Mutating a nanobody against an Smr domain-containing protein

Target, an Smr domain-containing protein: MQIIDLHGVSHRDVYGMIEKPCVDGDIPFVVITGKSNTMKKIVSQIVATFGLHTKEKLGNTGRLIVCEDQPTV

Starting nanobody (both chains numbered sequentially): QVQLQESGGGLVQAGGSLRLSCAASRSYLGSAKVNWYRQPPGMQRELVATIQPRGSTTYADSVKGRFTISRDRARNTVYLQMNSLKPEDTGVYYCNAAPYNIDTLEVKSYWGQGTQVTVSS

This is the structural model for those sequences.
């Protein structure tokens, strides 16, 4: 499972770091966001434009799991 | 400010071809579902083609086999290749998308200004 670490990454640079995994990478993958609600919102908004979703496990709030939306086109 | 800008319209003879472009400013189309609509003279706007974020495409029955929607992520542009044009294809063509805004870090829906396509017989 791929892990993308956004620690220390500017909010403006996030799209460029996660676009390729969202388009043609292995799903699911993990994004390390830290405790920042802003970073989590940014990641969730970006992945939603690809038809993907995020999940957060109890007790591990520094990461988001990016998982596939299952609707047919 | 985010803008979608269509280009490539014009006057063409029946049977001819045009390629429309939809380019985004200050935002990324690469993640967006992008729609092309058209509005024939005196009629309601109708959906023509859609490209989904991960690349699947759909078309209105009236254009299937003649029109192709595609995306160039490097140029942040979506295209509509229109072949075998008919007078019935005449209208103003609009792109519609919800690109990721690089300034506000949000997703919001926008329409372009439209580009005129006129197909003469």
């Amino acid at each position: 499972m791929q892990i993308i670490d956004l620690h220390g990454v500017s909010h403006r640079d996030v799209y460029g770091m996660i676009e390729k995994p969202c388009v043609d990478g292995d799903i699911p993958f993990v994004v390390i966001t830290g405790k920042s609600n802003t970073m989590k919102k940014i990641v969730s908004q970006i992945v939603a434009t690809f038809g993907l979703h995020t999940k957060e496990k109890l007790g591990n709030t520094g990461r988001l799991i990016v998982c596939e939306d299952q609707p047919t086109v | 400010q985010v803008q979608l800008q269509e280009s490539g319209g014009g006057l063409v003879q029946a049977g001819g071809s045009l390629r429309l472009s939809c380019a985004a400013s200050r935002s990324y189309l690469g993640s967006a579902k992008v729609n092309w609509y058209r509005q024939p003279p005196g009629m309601q706007r109708e959906l023509v083609a859609t490209i989904q974020p991960r690349g699947s495409t759909t078309y209105a029955d009236s254009v299937k086999g003649r029109f192709t929607i595609s995306r160039d992520r490097a140029r942040n542009t979506v295209y509509l290749q229109m072949n075998s044009l008919k007078p019935e294809d005449t209208g103003v063509y609009y792109c519609n998308a919800a690109p990721y805004n690089i300034d506000t870090l949000e997703v919001k829906s926008y329409w372009g200004q439209g580009t005129q396509v006129t197909v003469s017989s």

All structures and outcomes here come from computer modelling, and none has been tested experimentally.

1. S56L was tried first, and predicted binding held steady. It replaced a small polar side chain in CDR2 with a hydrophobic one. Neither version settled into a reliable binding position, so there were no contacts to interpret. The starting design remained the reference, meaning the design to build on and compare against.

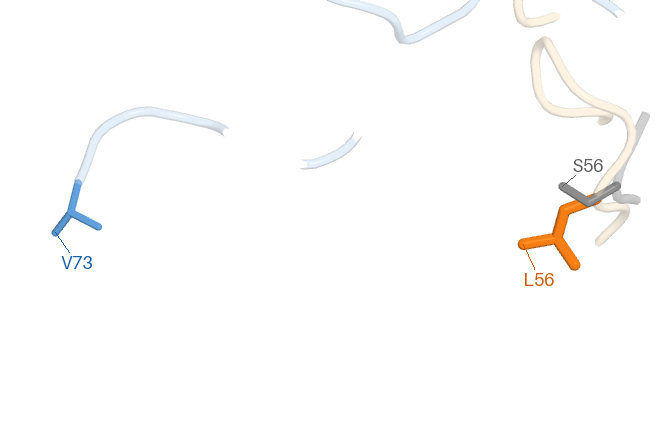
S56L near target V73, with the old side chain gray, the new one orange and target residues blue, as in all the close-ups. Dashes in these pictures mark polar contacts in a single prediction; the text goes by what most predictions agree on, which may be fewer bonds.

2. G30D+R54Y+S56M was predicted to be detrimental to binding. It put an acid in CDR1, while CDR2 lost a positive charge and gained a methionine. The placement on the target was still uncertain, so contacts could not explain the decline, and the mutant was dropped.

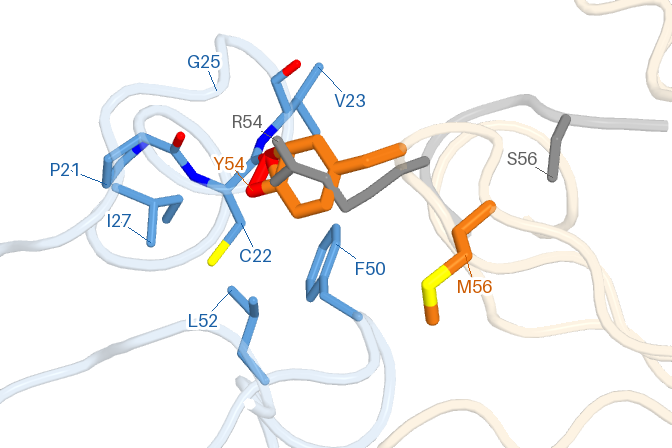
R54Y and S56M, with target residues including C22, V23, G25 and F50.

3. The binder carrying Q52I+L105S underperformed the reference in modelled binding. CDR2 became more hydrophobic at position 52 and CDR3 less so at 105. Again there was no dependable structure from which to read a cause, and neither mutation was kept.

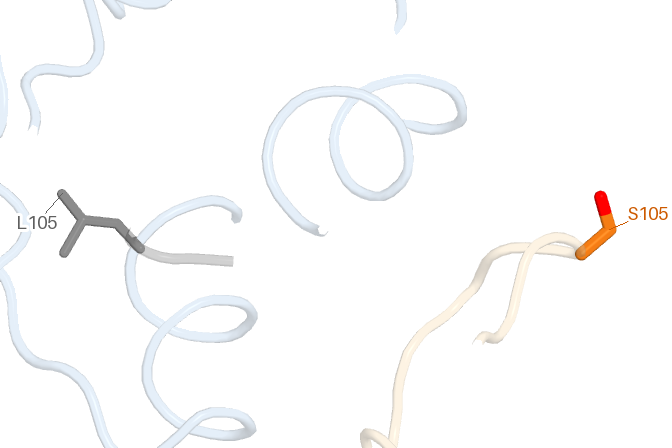
L105S, with the old binder laid onto the new pose and no target residue close enough to draw.

4. For G30R, predicted affinity rose. Where the glycine version had no settled position, the new CDR1 arginine formed a salt bridge with target E19. Glycine has no side chain to offer an acid, whereas arginine brings reach and a positive charge, and that pairing probably helped fix the binder in place. G30R became the reference.

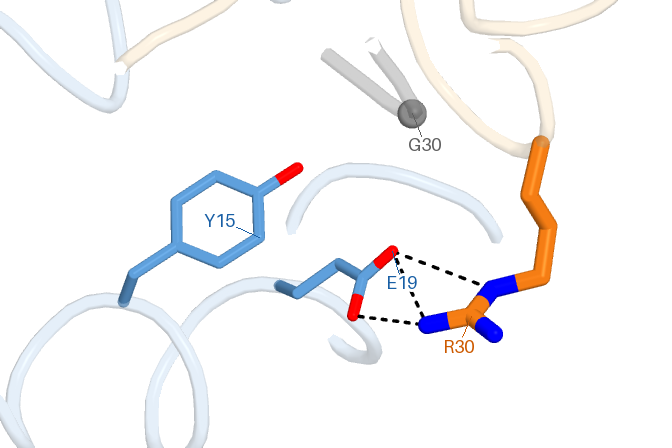
G30R with target Y15 and E19.

5. S31Y+A98R+Y100E was predicted to bind far more loosely. In the reference, CDR1's S31 hydrogen-bonded to target E19 and lay against it and F50. In CDR3, A98 grazed target T49, and Y100 rested on target Y15, Q45 and I46. The mutant had no reliable pose. An acid seems ill suited to Y100's largely nonpolar patch, but the added bulk at 31 or 98 could also have been responsible.

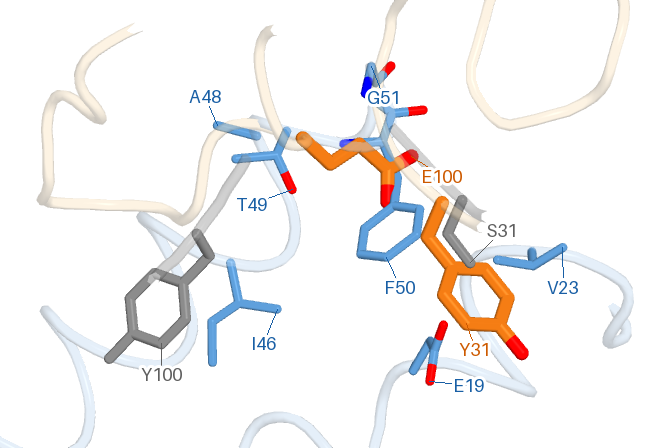
S31Y and Y100E laid onto the earlier design's pose, with target residues including E19, I46, T49 and F50.

6. With R54S+Y100F in place, the target was engaged far worse in the model, and the binding position became uncertain. CDR2's R54 had lain against target V23 and hydrogen-bonded to the backbone of C22, V23 and G25, where a helix gives way to a loop. Arginine suits exposed backbone carbonyls, and serine is probably too short to substitute. Y100F kept its ring but lost the hydroxyl, and its share of the damage could not be separated.

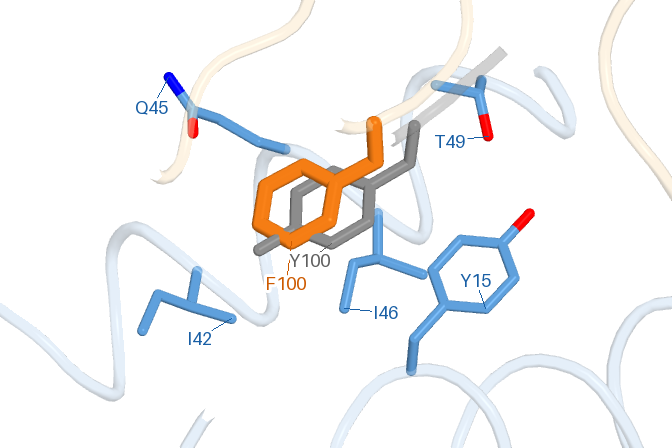
Y100F with target Y15, I42, Q45, I46 and T49.

7. K33S+I102V left predicted binding about where it was. CDR1 position 33 only brushed target T49, whether as lysine or serine, and in CDR3 valine sat against target Y15 as isoleucine had. The lysine's charge and the isoleucine's extra carbon both appeared dispensable. With nothing gained, the reference stayed.

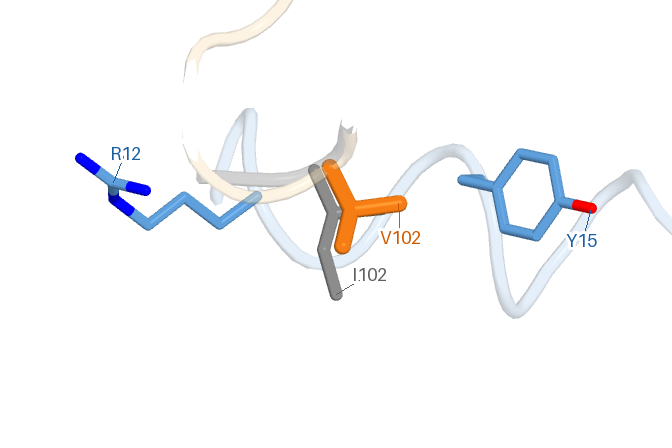
I102V with target R12 and Y15.

8. Y100F+D103S+T104I, all in CDR3, was predicted to hurt binding, and it gave no trustworthy pose. Beforehand, D103 had only skimmed target R12 and T104 had made no consistent contact, which cast suspicion on Y100 and its seat on target Y15, Q45 and I46. Its hydroxyl may have mattered, although the other mutations could have altered the loop's shape.

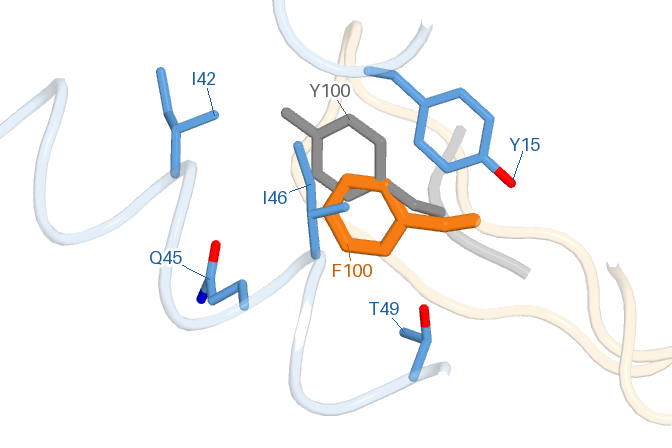
Y100F with the target's Y15, I42, Q45, I46 and T49.

9. Y100W+D103Y+V107N matched the reference in predicted binding. Tryptophan covered target Y15, Q45 and I46 as tyrosine had, position 103 still just grazed target R12, and asparagine took over valine's contact with target T49. The patch under position 100 apparently had room for a larger ring in this setting. The mutant was not adopted.

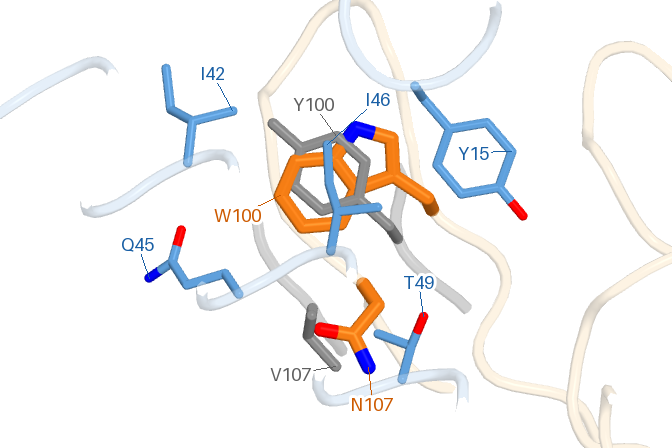
Y100W and V107N with target Y15, I42, Q45, I46 and T49.

10. For S31R+R54E, computed affinity fell sharply, and no stable placement remained. The binder gave up both the serine that hydrogen-bonded to target E19 and the arginine that held the target backbone around V23. Glutamate cannot donate those hydrogen bonds and would likely be repelled by carbonyl oxygens. If a second arginine near E19 offered anything, it did not compensate.

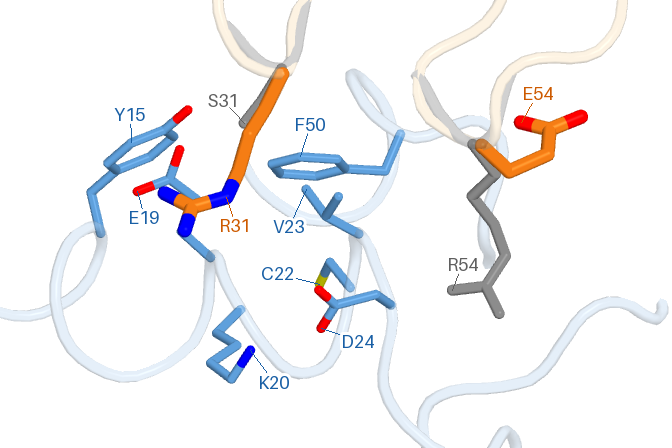
S31R and R54E laid onto the earlier design's pose, with target residues including E19, C22, V23 and D24.

11. P53L+L105T was expected to be a much looser binder. P53 in CDR2 had rested on target F50, and L105 in CDR3 on target H11, but the mutant could not be placed with confidence. Proline both provides a compact nonpolar surface and restrains its loop, so leucine may have disturbed either role. The pair alone could not show which mutation was to blame.

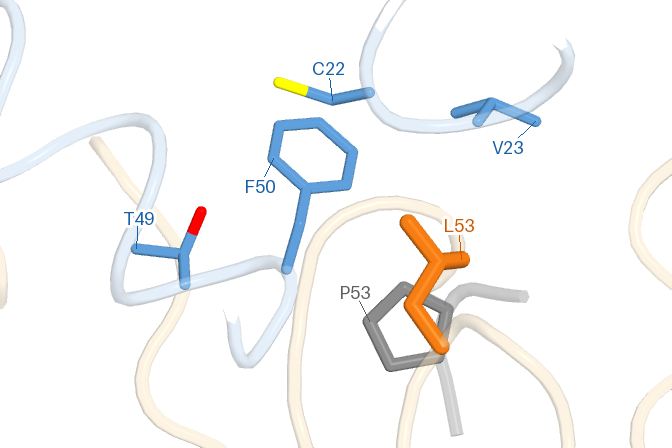
P53L with target C22, V23, T49 and F50.

12. With R54Y+L105Y, modelled engagement was far poorer, and the pose was no longer dependable. Tyrosine is large, but it lacks the charge and the multiple hydrogen-bond donors that R54 presented to the backbone of target C22, V23 and G25. The other tyrosine replaced the leucine against target H11, where a ring may also have fitted badly.

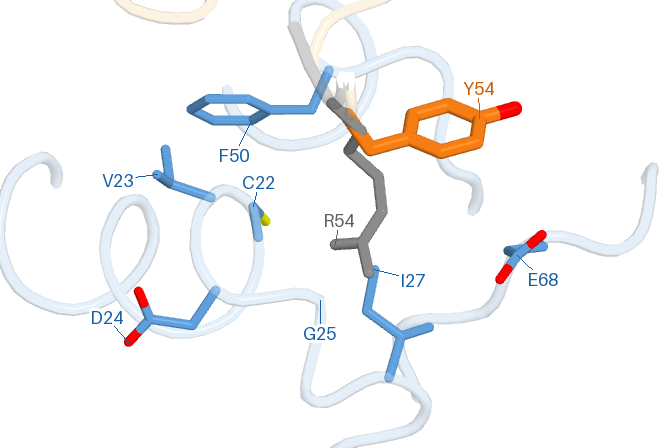
R54Y with target residues including C22, V23, G25, F50 and E68.

13. R54S+Y100D+V107I made predicted binding drop steeply and left the binder without a clear position. V107I was a conservative change beside target T49. The others removed the arginine's backbone hydrogen bonds and swapped the ring on target Y15, Q45 and I46 for a short acid, making them the likelier causes. G30R was still the only mutation retained.

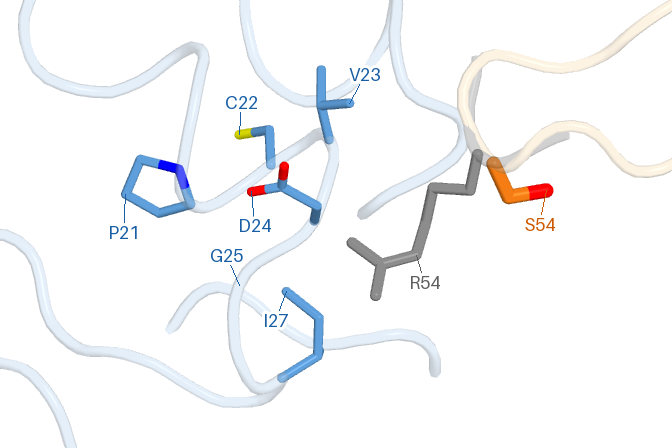
R54S laid onto the earlier design's pose, with target P21, C22, V23, D24, G25 and I27.

14. S31L+D103E+L105T was predicted to benefit binding. L31 gave up serine's contacts with target E19 and F50 and only brushed target Y15, while E103 lost the faint contact with target R12. Position 105 moved from target H11 to I42, a plausible partner for threonine's methyl group.

The rest of the interface shifted too. Binder R30 lost its E19 salt bridge and leaned on target Y15, P53 met target T49, and R54 exchanged its hydrogen bonds to target C22 and V23 for one to the F50 backbone. This mix of gains and losses did not clearly explain the improvement, but all three mutations entered the reference. L105T had also been present in mutant 11, which made P53L the stronger suspect there.

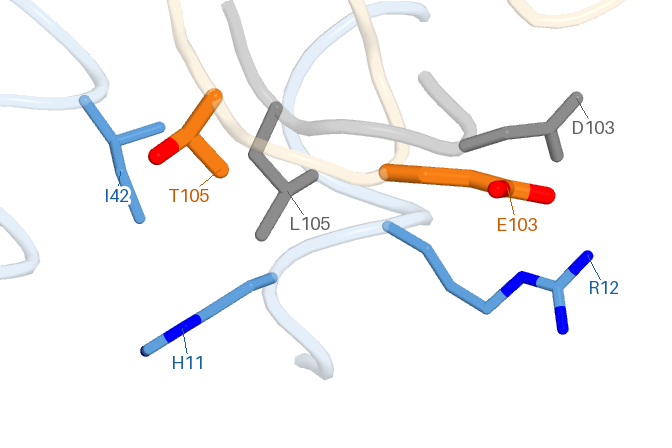
L105T and D103E with target H11, R12 and I42.

15. The binder carrying Y100H fell far short of the new reference in predicted binding. Y100 had been lying against target Y15 and I46, and with histidine the pose became unreliable. As a lone mutation, this showed directly that the position mattered in the model. Histidine's smaller, more polar ring probably covered that surface poorly.

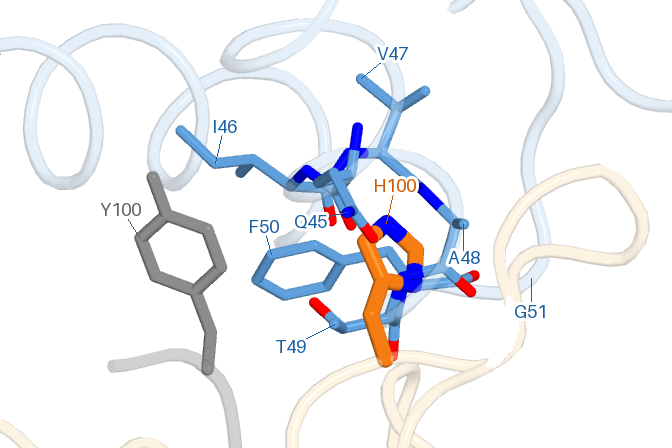
Y100H laid onto the earlier design's pose, with target residues including Q45, I46, T49 and F50.

16. For A32V+Y100W, predicted affinity fell a long way, and no convincing pose was found. A32 in CDR1 had sat against target T49, and Y100 against target Y15 and I46. Tryptophan had been tolerated in mutant 9, so valine's branching close to the backbone may have been the problem. However, the interface had since shifted and might no longer have accommodated the larger ring.

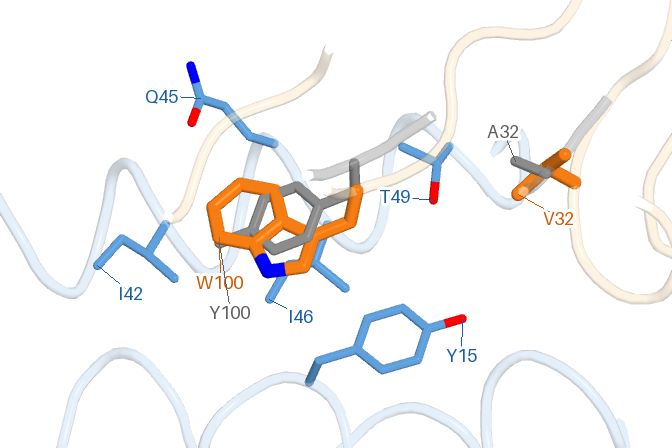
Y100W and A32V with target Y15, I42, Q45, I46 and T49.

17. A32Q+T105Q was predicted to bind more tightly. Where alanine had touched target T49, Q32 hydrogen-bonded to target Y15 and E19 and lay against F50. Glutamine's flexible stem and terminal amide seem well matched to a nonpolar surface beside a hydroxyl and an acid. Q105 kept the contact with target I42.

Binder R54 returned to the backbone of target C22, V23 and G25, giving up its bond to the F50 backbone and a salt bridge with target E68, and P53 left target T49. Q32 offered the more visible explanation, though it was never tested alone. Both mutations were kept.

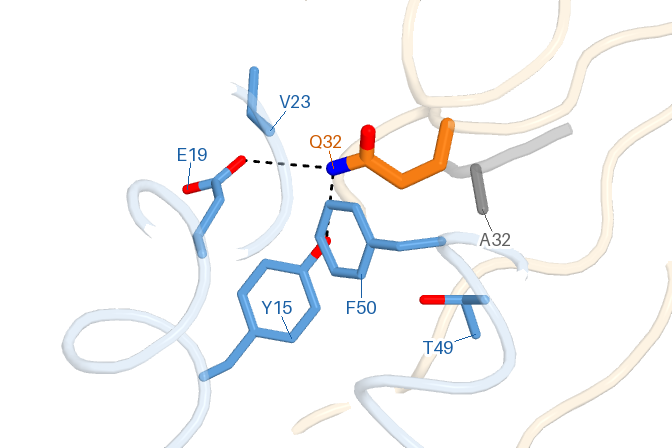
A32Q with target Y15, E19, V23, T49 and F50.

The best design overall was mutant 17, which differed from the start by G30R+S31L+A32Q+D103E+L105Q. It was predicted to bind far better than the starting nanobody, with moderate confidence in the modelled interface.

Final sequence: QVQLQESGGGLVQAGGSLRLSCAASRSYLRLQKVNWYRQPPGMQRELVATIQPRGSTTYADSVKGRFTISRDRARNTVYLQMNSLKPEDTGVYYCNAAPYNIETQEVKSYWGQGTQVTVSS

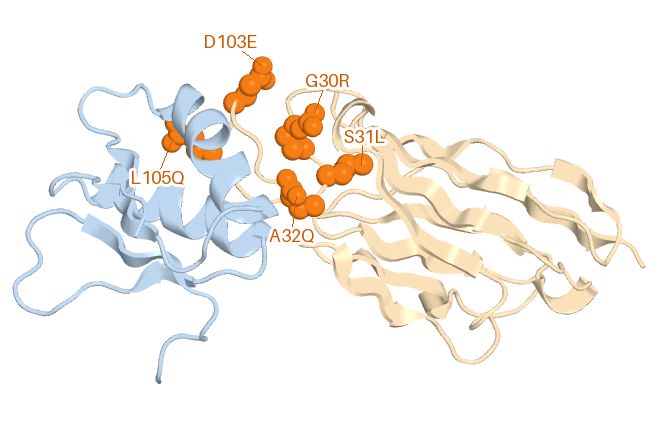
The whole final complex, with the target pale blue, the binder pale orange and side chains that differ from the start as orange spheres.

For this target, the predictions favored a binder that combined polar anchors with packing across the helices. Target E19 and Y15 were well served by arginine at binder position 30, which in the final model formed a salt bridge with the first and lay against the second, and by glutamine at 32, which hydrogen-bonded to both. The backbone around target C22, V23 and G25 suited arginine at 54. Target Y15, Q45 and I46 called for a large aromatic at 100, with tyrosine the safest choice.

Supporting contacts came from binder P53 on target F50, framework R73 on target V23, I102 on target R12 and Y15, Q105 on target I42, and V107 on target T49. Positions 33, 102, 103, 105 and 107 each tolerated some substitution.

The clearest thing to avoid was histidine at 100. Every mutant that replaced R54 or P53, put an acid or phenylalanine at 100, placed tyrosine or arginine at 31, or put valine at 32 was also predicted to bind worse, although those changes always came with others and so are weaker warnings.